# Side-chain substitutions in a minibinder against a DUF6036 protein

The target is a DUF6036 domain-containing protein from Saprospiraceae, and the sequence used here may represent a single domain of it. Its site combines an exposed β-strand with an adjacent helical surface and nearby loops. The binder is a 64-residue miniprotein. All structures and binding outcomes described here come from computation, and none has been measured.

Target sequence: MNIFLPDHTEILKAFNDHEVEYILIGGYAVIFHGYDRTTGDMDIWLKPDNENKLKIIVALGEVGYDDESLDELNNFDFTTAVMFYLGLEPQKIEFITKLSLLNFDESNARKTFCHIDDEFKVPVLHFNDLILSKFNTGRTKDKADIEELQKIKNRKDNQ

Starting binder: KKEGRYPFYAEEEAKRLLKRLGIKTPEDVEKVAENFEEYKEEFKEEMGFEPLGKSDFEKLVIFL

In silico complex, binder last:
Amino acid sequence: MNIFLPDHTEILKAFNDHEVEYILIGGYAVIFHGYDRTTGDMDIWLKPDNENKLKIIVALGEVGYDDESLDELNNFDFTTAVMFYLGLEPQKIEFITKLSLLNFDESNARKTFCHIDDEFKVPVLHFNDLILSKFNTGRTKDKADIEELQKIKNRKDNQ
Amino acid sequence: KKEGRYPFYAEEEAKRLLKRLGIKTPEDVEKVAENFEEYKEEFKEEMGFEPLGKSDFEKLVIFL
Repeated sequence: MNIFLPDHTEILKAFNDHEVEYILIGGYAVIFHGYDRTTGDMDIWLKPDNENKLKIIVALGEVGYDDESLDELNNFDFTTAVMFYLGLEPQKIEFITKLSLLNFDESNARKTFCHIDDEFKVPVLHFNDLILSKFNTGRTKDKADIEELQKIKNRKDNQ
Repeated sequence: KKEGRYPFYAEEEAKRLLKRLGIKTPEDVEKVAENFEEYKEEFKEEMGFEPLGKSDFEKLVIFL
């Protein structure tokens, strides 16, 4: 069962092929962990280093993104907090290098996987880290996500 | 040929804007975002692109 749009799938396969280090977060991660709701953008947390940046640029070039956009991306220091978008609704993808309260290497060690098929899997933020990523953001949607995810955990704990 | 909007938020610029506007908490970000019309010029000066609305300011929470 593939929950991704075709344009999303194309980018994620290219990321996997080029060994880009990333973690699926946000609404898609919430859906993966069992809260079936609508979501907008796909949200991706990128390893915050410049070696990973270069892999990302190569992967996006393979997908067909234009040289001017890739040159602009290359000017940013991925060891710092950066956020950018690709595409437009409904295919928009948001990329960040920093999540509050979380460290990439630690979350990457805890990640799980969404297995789309035998050859395509997507790393997904661990359940507990997903809750932390939404904690104290001030957004009503994030509070609702936390509440529903905690209900899911409570049901599992009572079995 | 794939194209899209590429607004970039970089740490140094975002933190200068946060400091300039006195933003220290997520609640401060929310207050500024609700009144974003008052802060458009400051945003453009620090971030280098024109904010279109409230959501562009809300994203500053990432840089706290």

In the starting model, the binder's first strand pairs with the target strand around M83 and sets side chains against target L73, F76 and F84. The binder's N-terminal loop reaches target E10, and its third helix lies over target M83 and Y85. Each variant is built from the incumbent, the best design so far, and compared with it. Substitutions always refer to the binder, and target residues are identified as such.

## K2->R, G4->I and E11->K

Once K2->R, G4->I and E11->K are in the sequence, predicted affinity is lower. Originally K2 forms a salt bridge with target E10, E11 hydrogen-bonds to the backbone of target A81, and G4 has no persistent partner. The variant cannot be placed reliably on the target, so its contacts offer no explanation, and the starting design remains the incumbent.

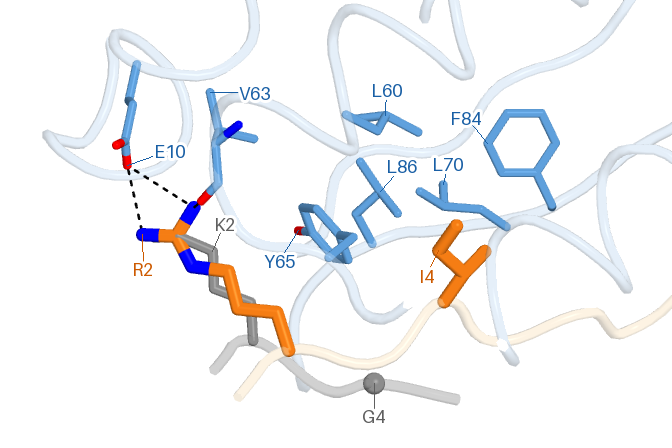
K2->R and G4->I near target E10, V63 and Y65, with old side chains in gray, new ones in orange and target residues in blue. These views use one predicted model apiece and draw its polar contacts as dashes; a bond that most other predictions lack is treated as absent in the text.

## K1->H, Y6->L and F8->I

The variant with K1->H, Y6->L and F8->I shows improved predicted binding. L6 keeps the tyrosine's contacts with target S69 and L86 and adds target L73. I8 sits against target E72, L73, F76 and F84, as the phenylalanine did, while position 1 still only grazes target G64. Compact aliphatic side chains may fit this largely hydrophobic surface better than rings, although no single substitution can be credited. All three are carried forward.

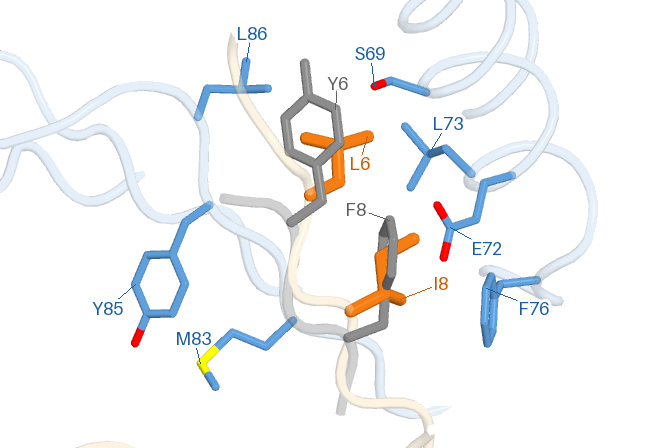
F8->I and Y6->L beside target L73, F76 and L86.

## A10->P

Where A10->P is made, predicted affinity is essentially preserved. Proline rests against target F76 just as alanine does, and P7 gains a backbone hydrogen bond with target Y85. The position appears to tolerate a ring that restricts the backbone, but the incumbent stands.

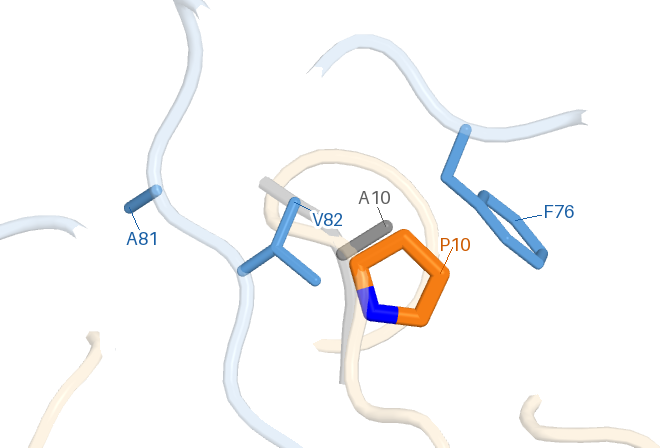
A10->P near target F76, A81 and V82.

## L6->Q and P7->E

With L6->Q and P7->E in the sequence, affinity is expected to stay about the same. Q6 gives up the leucine's contacts with target S69, L73 and L86, and E7 only skims the target strand where proline lay against Y85. The lost packing would suggest a penalty, so the contacts do not explain this result. Neither substitution is kept.

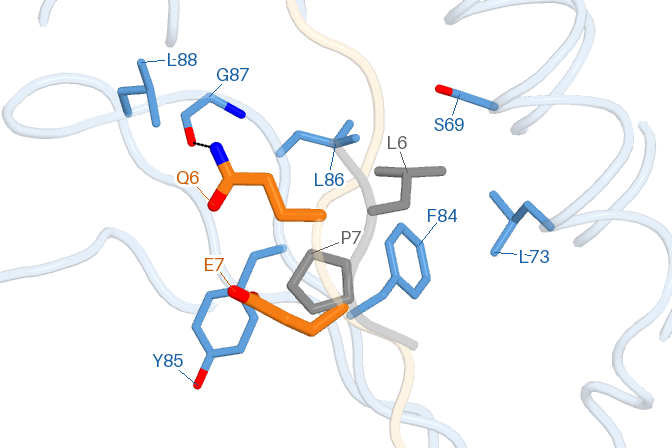
L6->Q and P7->E near target L73, Y85 and L86.

## K2->W, I8->M and E13->Y

The variant carrying K2->W, I8->M and E13->Y shows reduced predicted binding and has no dependable pose. Tryptophan cannot reproduce the K2 salt bridge with target E10, and methionine is more flexible than the isoleucine lying against target F76 and F84. E13 was only marginally in contact with target F76. Any of the three could be responsible, and all are discarded.

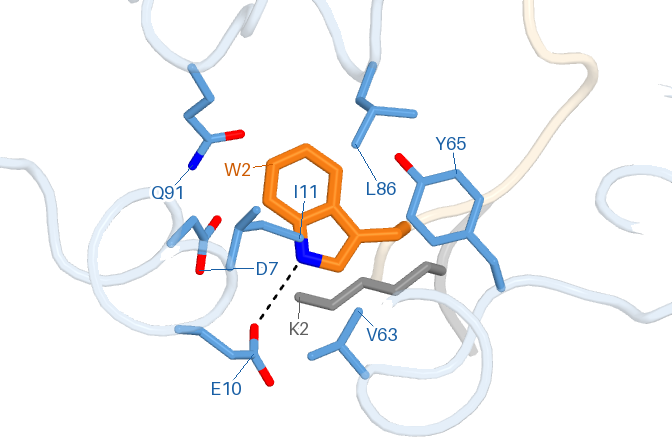
K2->W near target D7, E10 and Y65.

## I62->V

Where I62->V is made, modelled affinity holds roughly steady. Isoleucine only brushes target M83, and valine brushes target M83 and K98. Removing one carbon from so lightly engaged a side chain plausibly costs little, and the incumbent keeps I62.

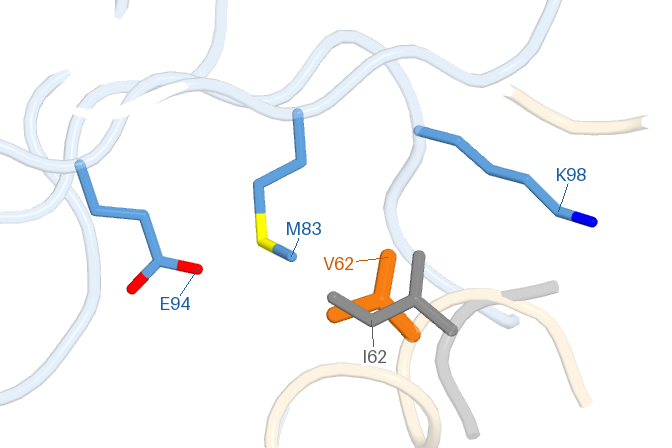
I62->V near target M83, E94 and K98.

## I8->Y and Y9->M

Once I8->Y and Y9->M are present, predicted affinity is lower. M9 preserves both the backbone hydrogen bond and the side-chain contact with target M83. Y8 retains target F76 and F84 but loses target E72 and L73, and A10 comes away from target F76. A large ring with a polar hydroxyl may sit poorly on this patch, though M9 could also contribute. The pair is dropped.

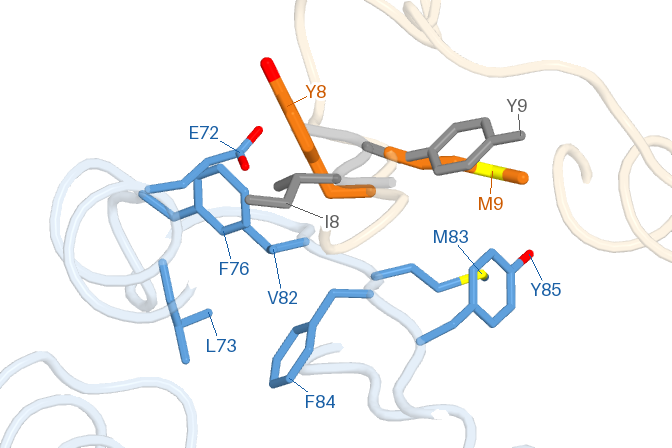
I8->Y and Y9->M beside target L73, F76, M83 and F84.

## F57->V

The F57->V variant shows improved predicted binding and becomes the incumbent. Neither side chain at this third-helix position contacts the target consistently, but its neighbors gain contacts. S55 hydrogen-bonds to target D41, while D56 meets target Y85 and forms a salt bridge with target K92. K59 is also no longer close to the like charge of target K92. The effect therefore seems indirect, with the smaller side chain perhaps letting the helix settle differently.

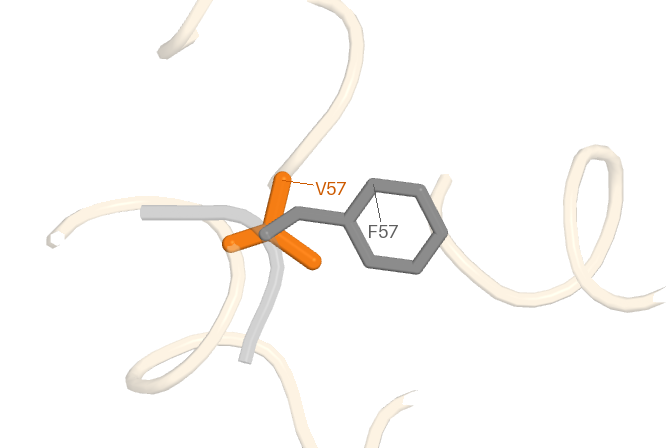
F57->V with the old binder superposed on the new pose, where no target residue is near enough to be drawn.

## P7->A and I8->Y

Where P7->A and I8->Y are made, predicted affinity falls sharply, and no trustworthy pose emerges. Alanine removes the proline ring that lay against target Y85, and tyrosine again replaces the isoleucine on the hydrophobic patch. A second poor result with Y8 adds to the suspicion against it, without isolating it. The incumbent is unchanged.

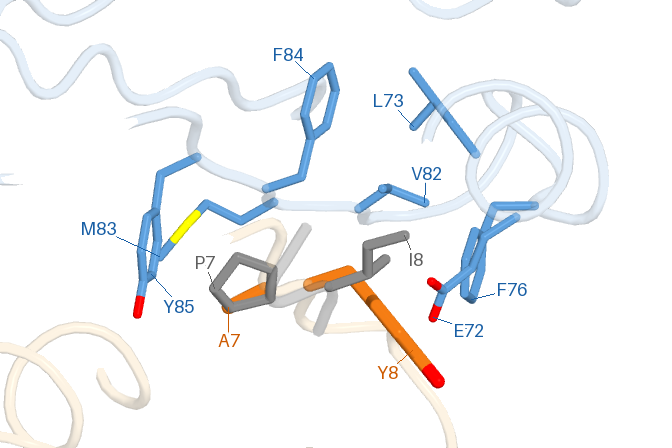
I8->Y and P7->A near target L73, F76, F84 and Y85.

## K59->H

With K59->H in place, predicted affinity is about the same. In the incumbent, K59 forms salt bridges with target D43 and E94 and lies against target M83. Histidine keeps the M83 contact and offers target E94 a hydrogen bond instead. A full positive charge thus seems dispensable here, but this variant is not adopted.

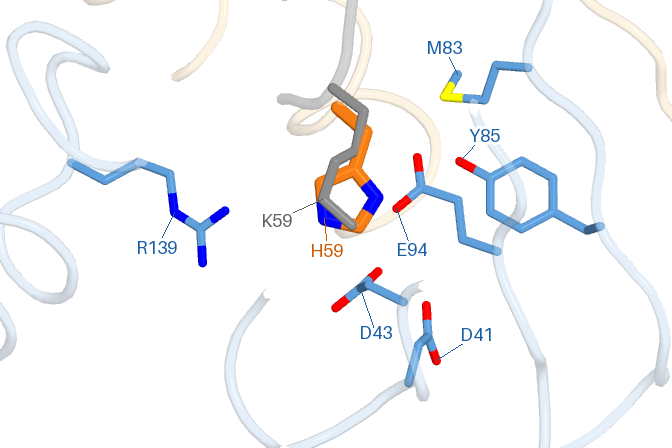
K59->H among target D43, M83 and E94.

## A10->P and K59->H

The variant combining A10->P and K59->H shows improved predicted binding. P10 keeps the contact with target F76, and H59 trades the lysine's salt bridges for hydrogen bonds to target E94 and R139. However, E11 loses a hydrogen bond to the backbone of target A81, and D56 loses its salt bridge with target K92.

Each substitution was neutral alone, although A10->P was tested before V57 was present. A stiffer strand and a largely uncharged histidine beside target R139 may complement each other, but the contacts do not settle this. Both enter the incumbent.

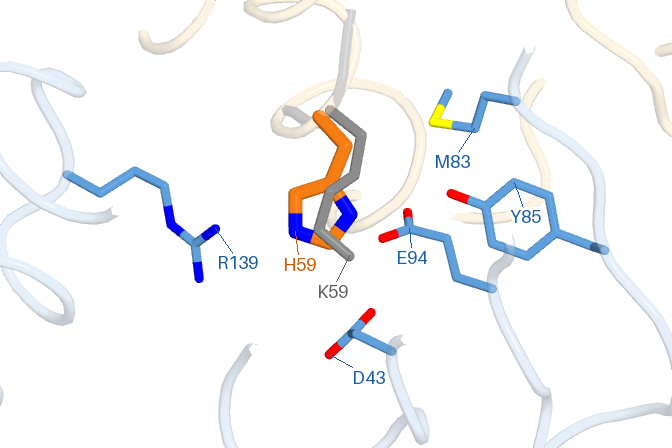
K59->H near target M83, E94 and R139.

## P7->G, A14->V and L18->R

Where P7->G, A14->V and L18->R are made, predicted affinity climbs. G7 loses the proline's packing against target Y85 but keeps the backbone hydrogen bond to it. R5 now hydrogen-bonds to target Y85, and K2 gains a salt bridge with target D7 and a backbone hydrogen bond with target G64. Some packing is lost, including that of L52 against target Y85.

Glycine may give the N-terminal loop room to adjust. Positions 14 and 18 stay clear of the target, yet could act through the binder's first helix, so the credit cannot be divided. All three are carried forward.

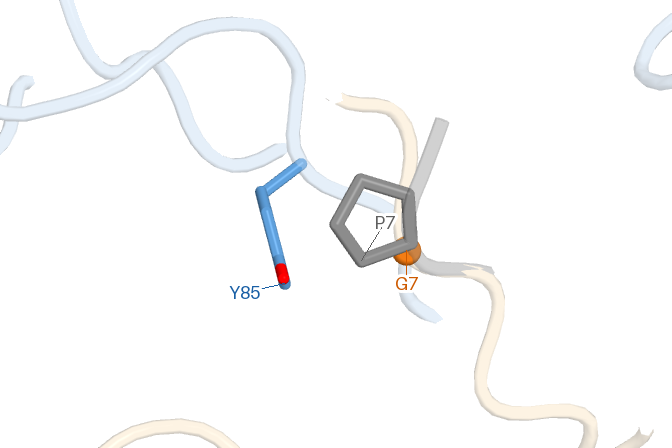
P7->G beside target Y85.

## R5->Y and V61->W

Once R5->Y and V61->W are in the sequence, affinity is predicted to be lower. Y5 still lies against target Y85 and L88 and keeps the backbone bond with target G87, but it lacks the arginine's hydrogen bond to target Y85. W61 rests on target R139, which valine scarcely reached. The added contact brings no net benefit, and the incumbent stands.

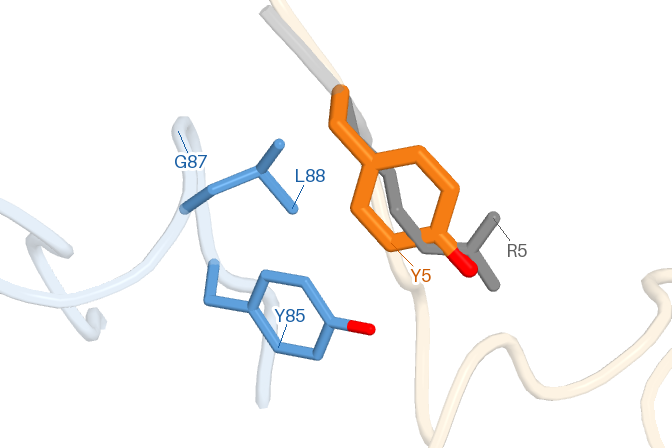
R5->Y near target Y85, G87 and L88.

## G4->L, G7->F and V61->W

The variant with G4->L, G7->F and V61->W shows reduced predicted binding. All three larger side chains find partners: L4 meets target Y65 and L86, F7 meets target Y85, and W61 meets target R139 and the backbone of target T137. Meanwhile R5 loses its hold on target Y85 and G87. Bulk on either side of the arginine may displace it, and the substitutions are rejected.

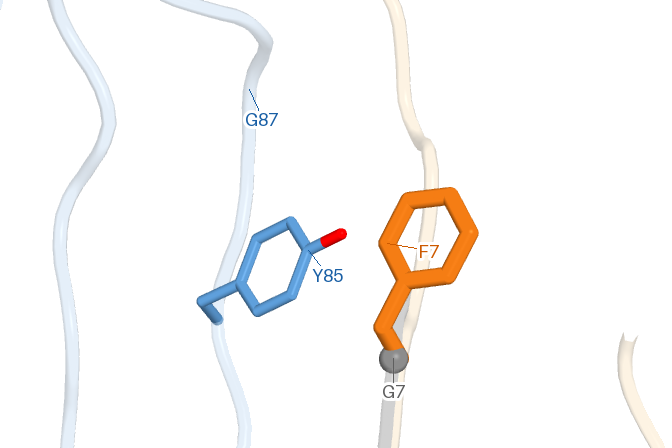
G7->F beside target Y85 and G87.

## R5->Y

Where R5->Y is made alone, predicted affinity slips. Tyrosine maintains the contacts with target G87 and L88 but neither packs against target Y85 nor hydrogen-bonds to it. This substitution is therefore unfavorable even without W61, probably because a rigid ring cannot match the reach and bonding geometry of arginine. R5 is retained.

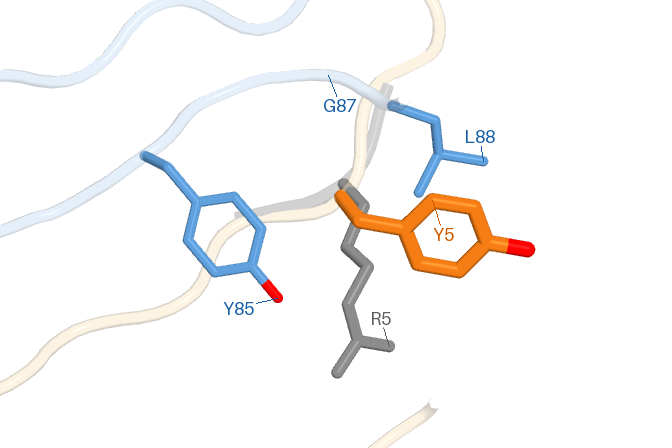
R5->Y on its own, near target Y85, G87 and L88.

## F63->Y

Once F63->Y is introduced, predicted affinity is lower. Phenylalanine nestles against target A81, V82 and I96, whereas tyrosine loses I96 and hydrogen-bonds to the backbone of target M83. Satisfying the added hydroxyl may draw the ring away from its nonpolar seat. The incumbent keeps F63.

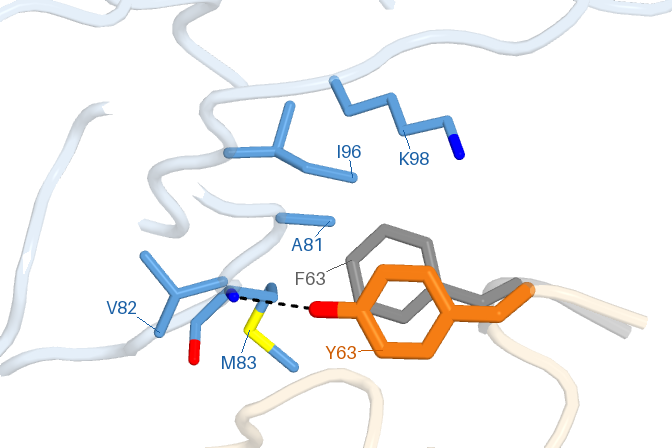
F63->Y among target A81, V82, M83 and I96.

## R5->D, E11->M and S55->N

The variant bearing R5->D, E11->M and S55->N shows greatly reduced predicted binding. The short D5 stays with target G87 but loses target Y85 and L88. M11 forfeits the salt bridge with target K98 and the backbone bond with target A81, and N55 loses the serine's hydrogen bond to target K92. Y9 gains hydrogen bonds to target K92 and E94, but polar anchors are lost at separate parts of the interface, which may explain the size of the drop. None of the substitutions is kept.

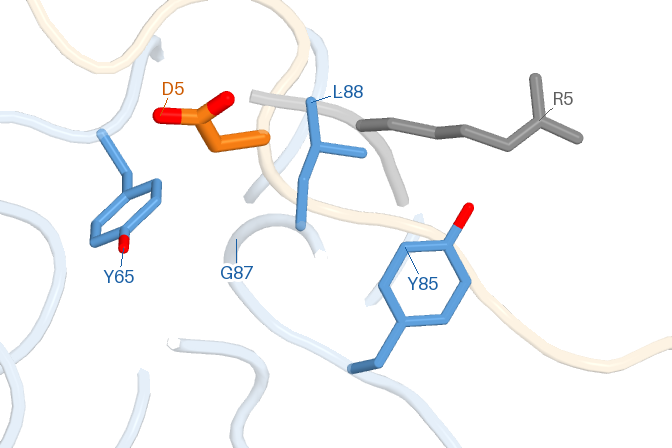
R5->D near target Y85, G87 and L88.

## R5->K, P10->M and L52->N

Where R5->K, P10->M and L52->N are made, predicted affinity drops steeply. K5 preserves the positive charge and the packing against target Y85 and L88, but not the hydrogen bond to Y85. M10 keeps target F76 but loses target V82, and L6 parts from target L73. Position 52 only grazes target L88 in either form. These modest contact changes do not fully explain so large a loss, and the incumbent remains.

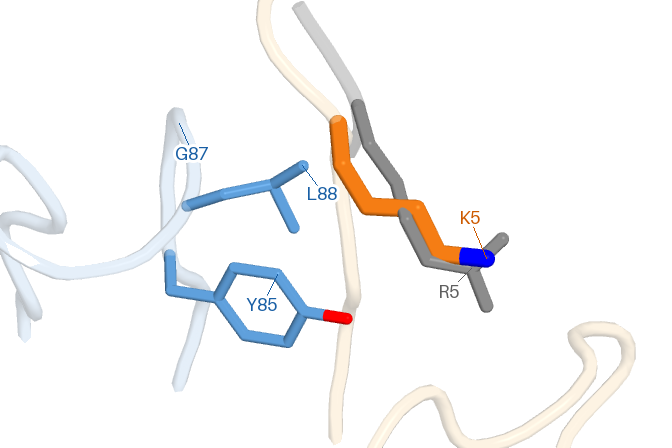
R5->K near target Y85, G87 and L88.

## The resulting design

The best design overall is the incumbent established by P7->G, A14->V and L18->R, which also carries K1->H, Y6->L, F8->I, A10->P, F57->V and K59->H. It is predicted to bind far better than the starting design, and its interface is modelled with confidence.

Final binder: HKEGRLGIYPEEEVKRLRKRLGIKTPEDVEKVAENFEEYKEEFKEEMGFEPLGKSDVEHLVIFL

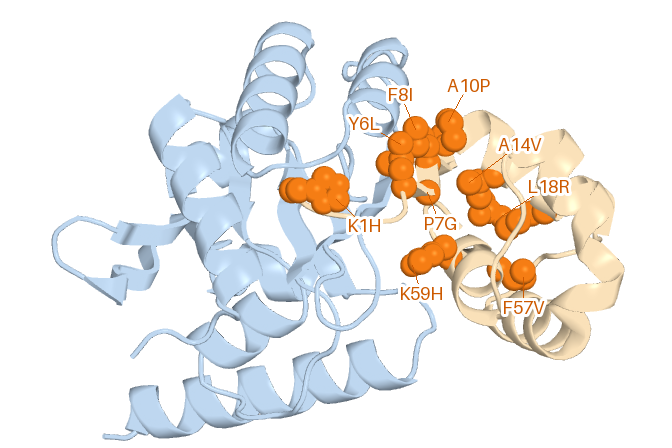
The final complex, with the target in pale blue, the binder in pale orange and side chains that differ from the start as orange spheres.

## What the target asks of a binder

The predictions favor a binder that pairs with the target's exposed strand, with R5, G7, Y9 and E11 making backbone hydrogen bonds to target G87, Y85, M83 and A81, respectively. Alongside, compact nonpolar residues (L6, I8 and P10) cover the patch formed by target L73, F76 and F84, although position 6 also tolerates glutamine when paired with E7. Position 63 is best served by phenylalanine, against target A81, V82 and I96.

Around this center, the models favor arginine at position 5 for its hydrogen bond to target Y85. The best design also has K2 facing target D7 and E10, E11 facing target K98, and S55 and H59 bonding to target K92, with H59 reaching target E94 as well. These roles rest on less direct evidence than the preference for valine over phenylalanine at position 57, away from the interface.

The clearest things to avoid are tyrosines at positions 5 and 63, each of which lowers predicted affinity alone. Tyrosine at position 8, bulky residues at positions 4, 7 and 61, and replacements of K2 or E11 are suspect, but were tested only in combination. Overall, the predictions favor side chains that preserve the strand pairing and its flanking polar bonds over larger ones that simply add contact.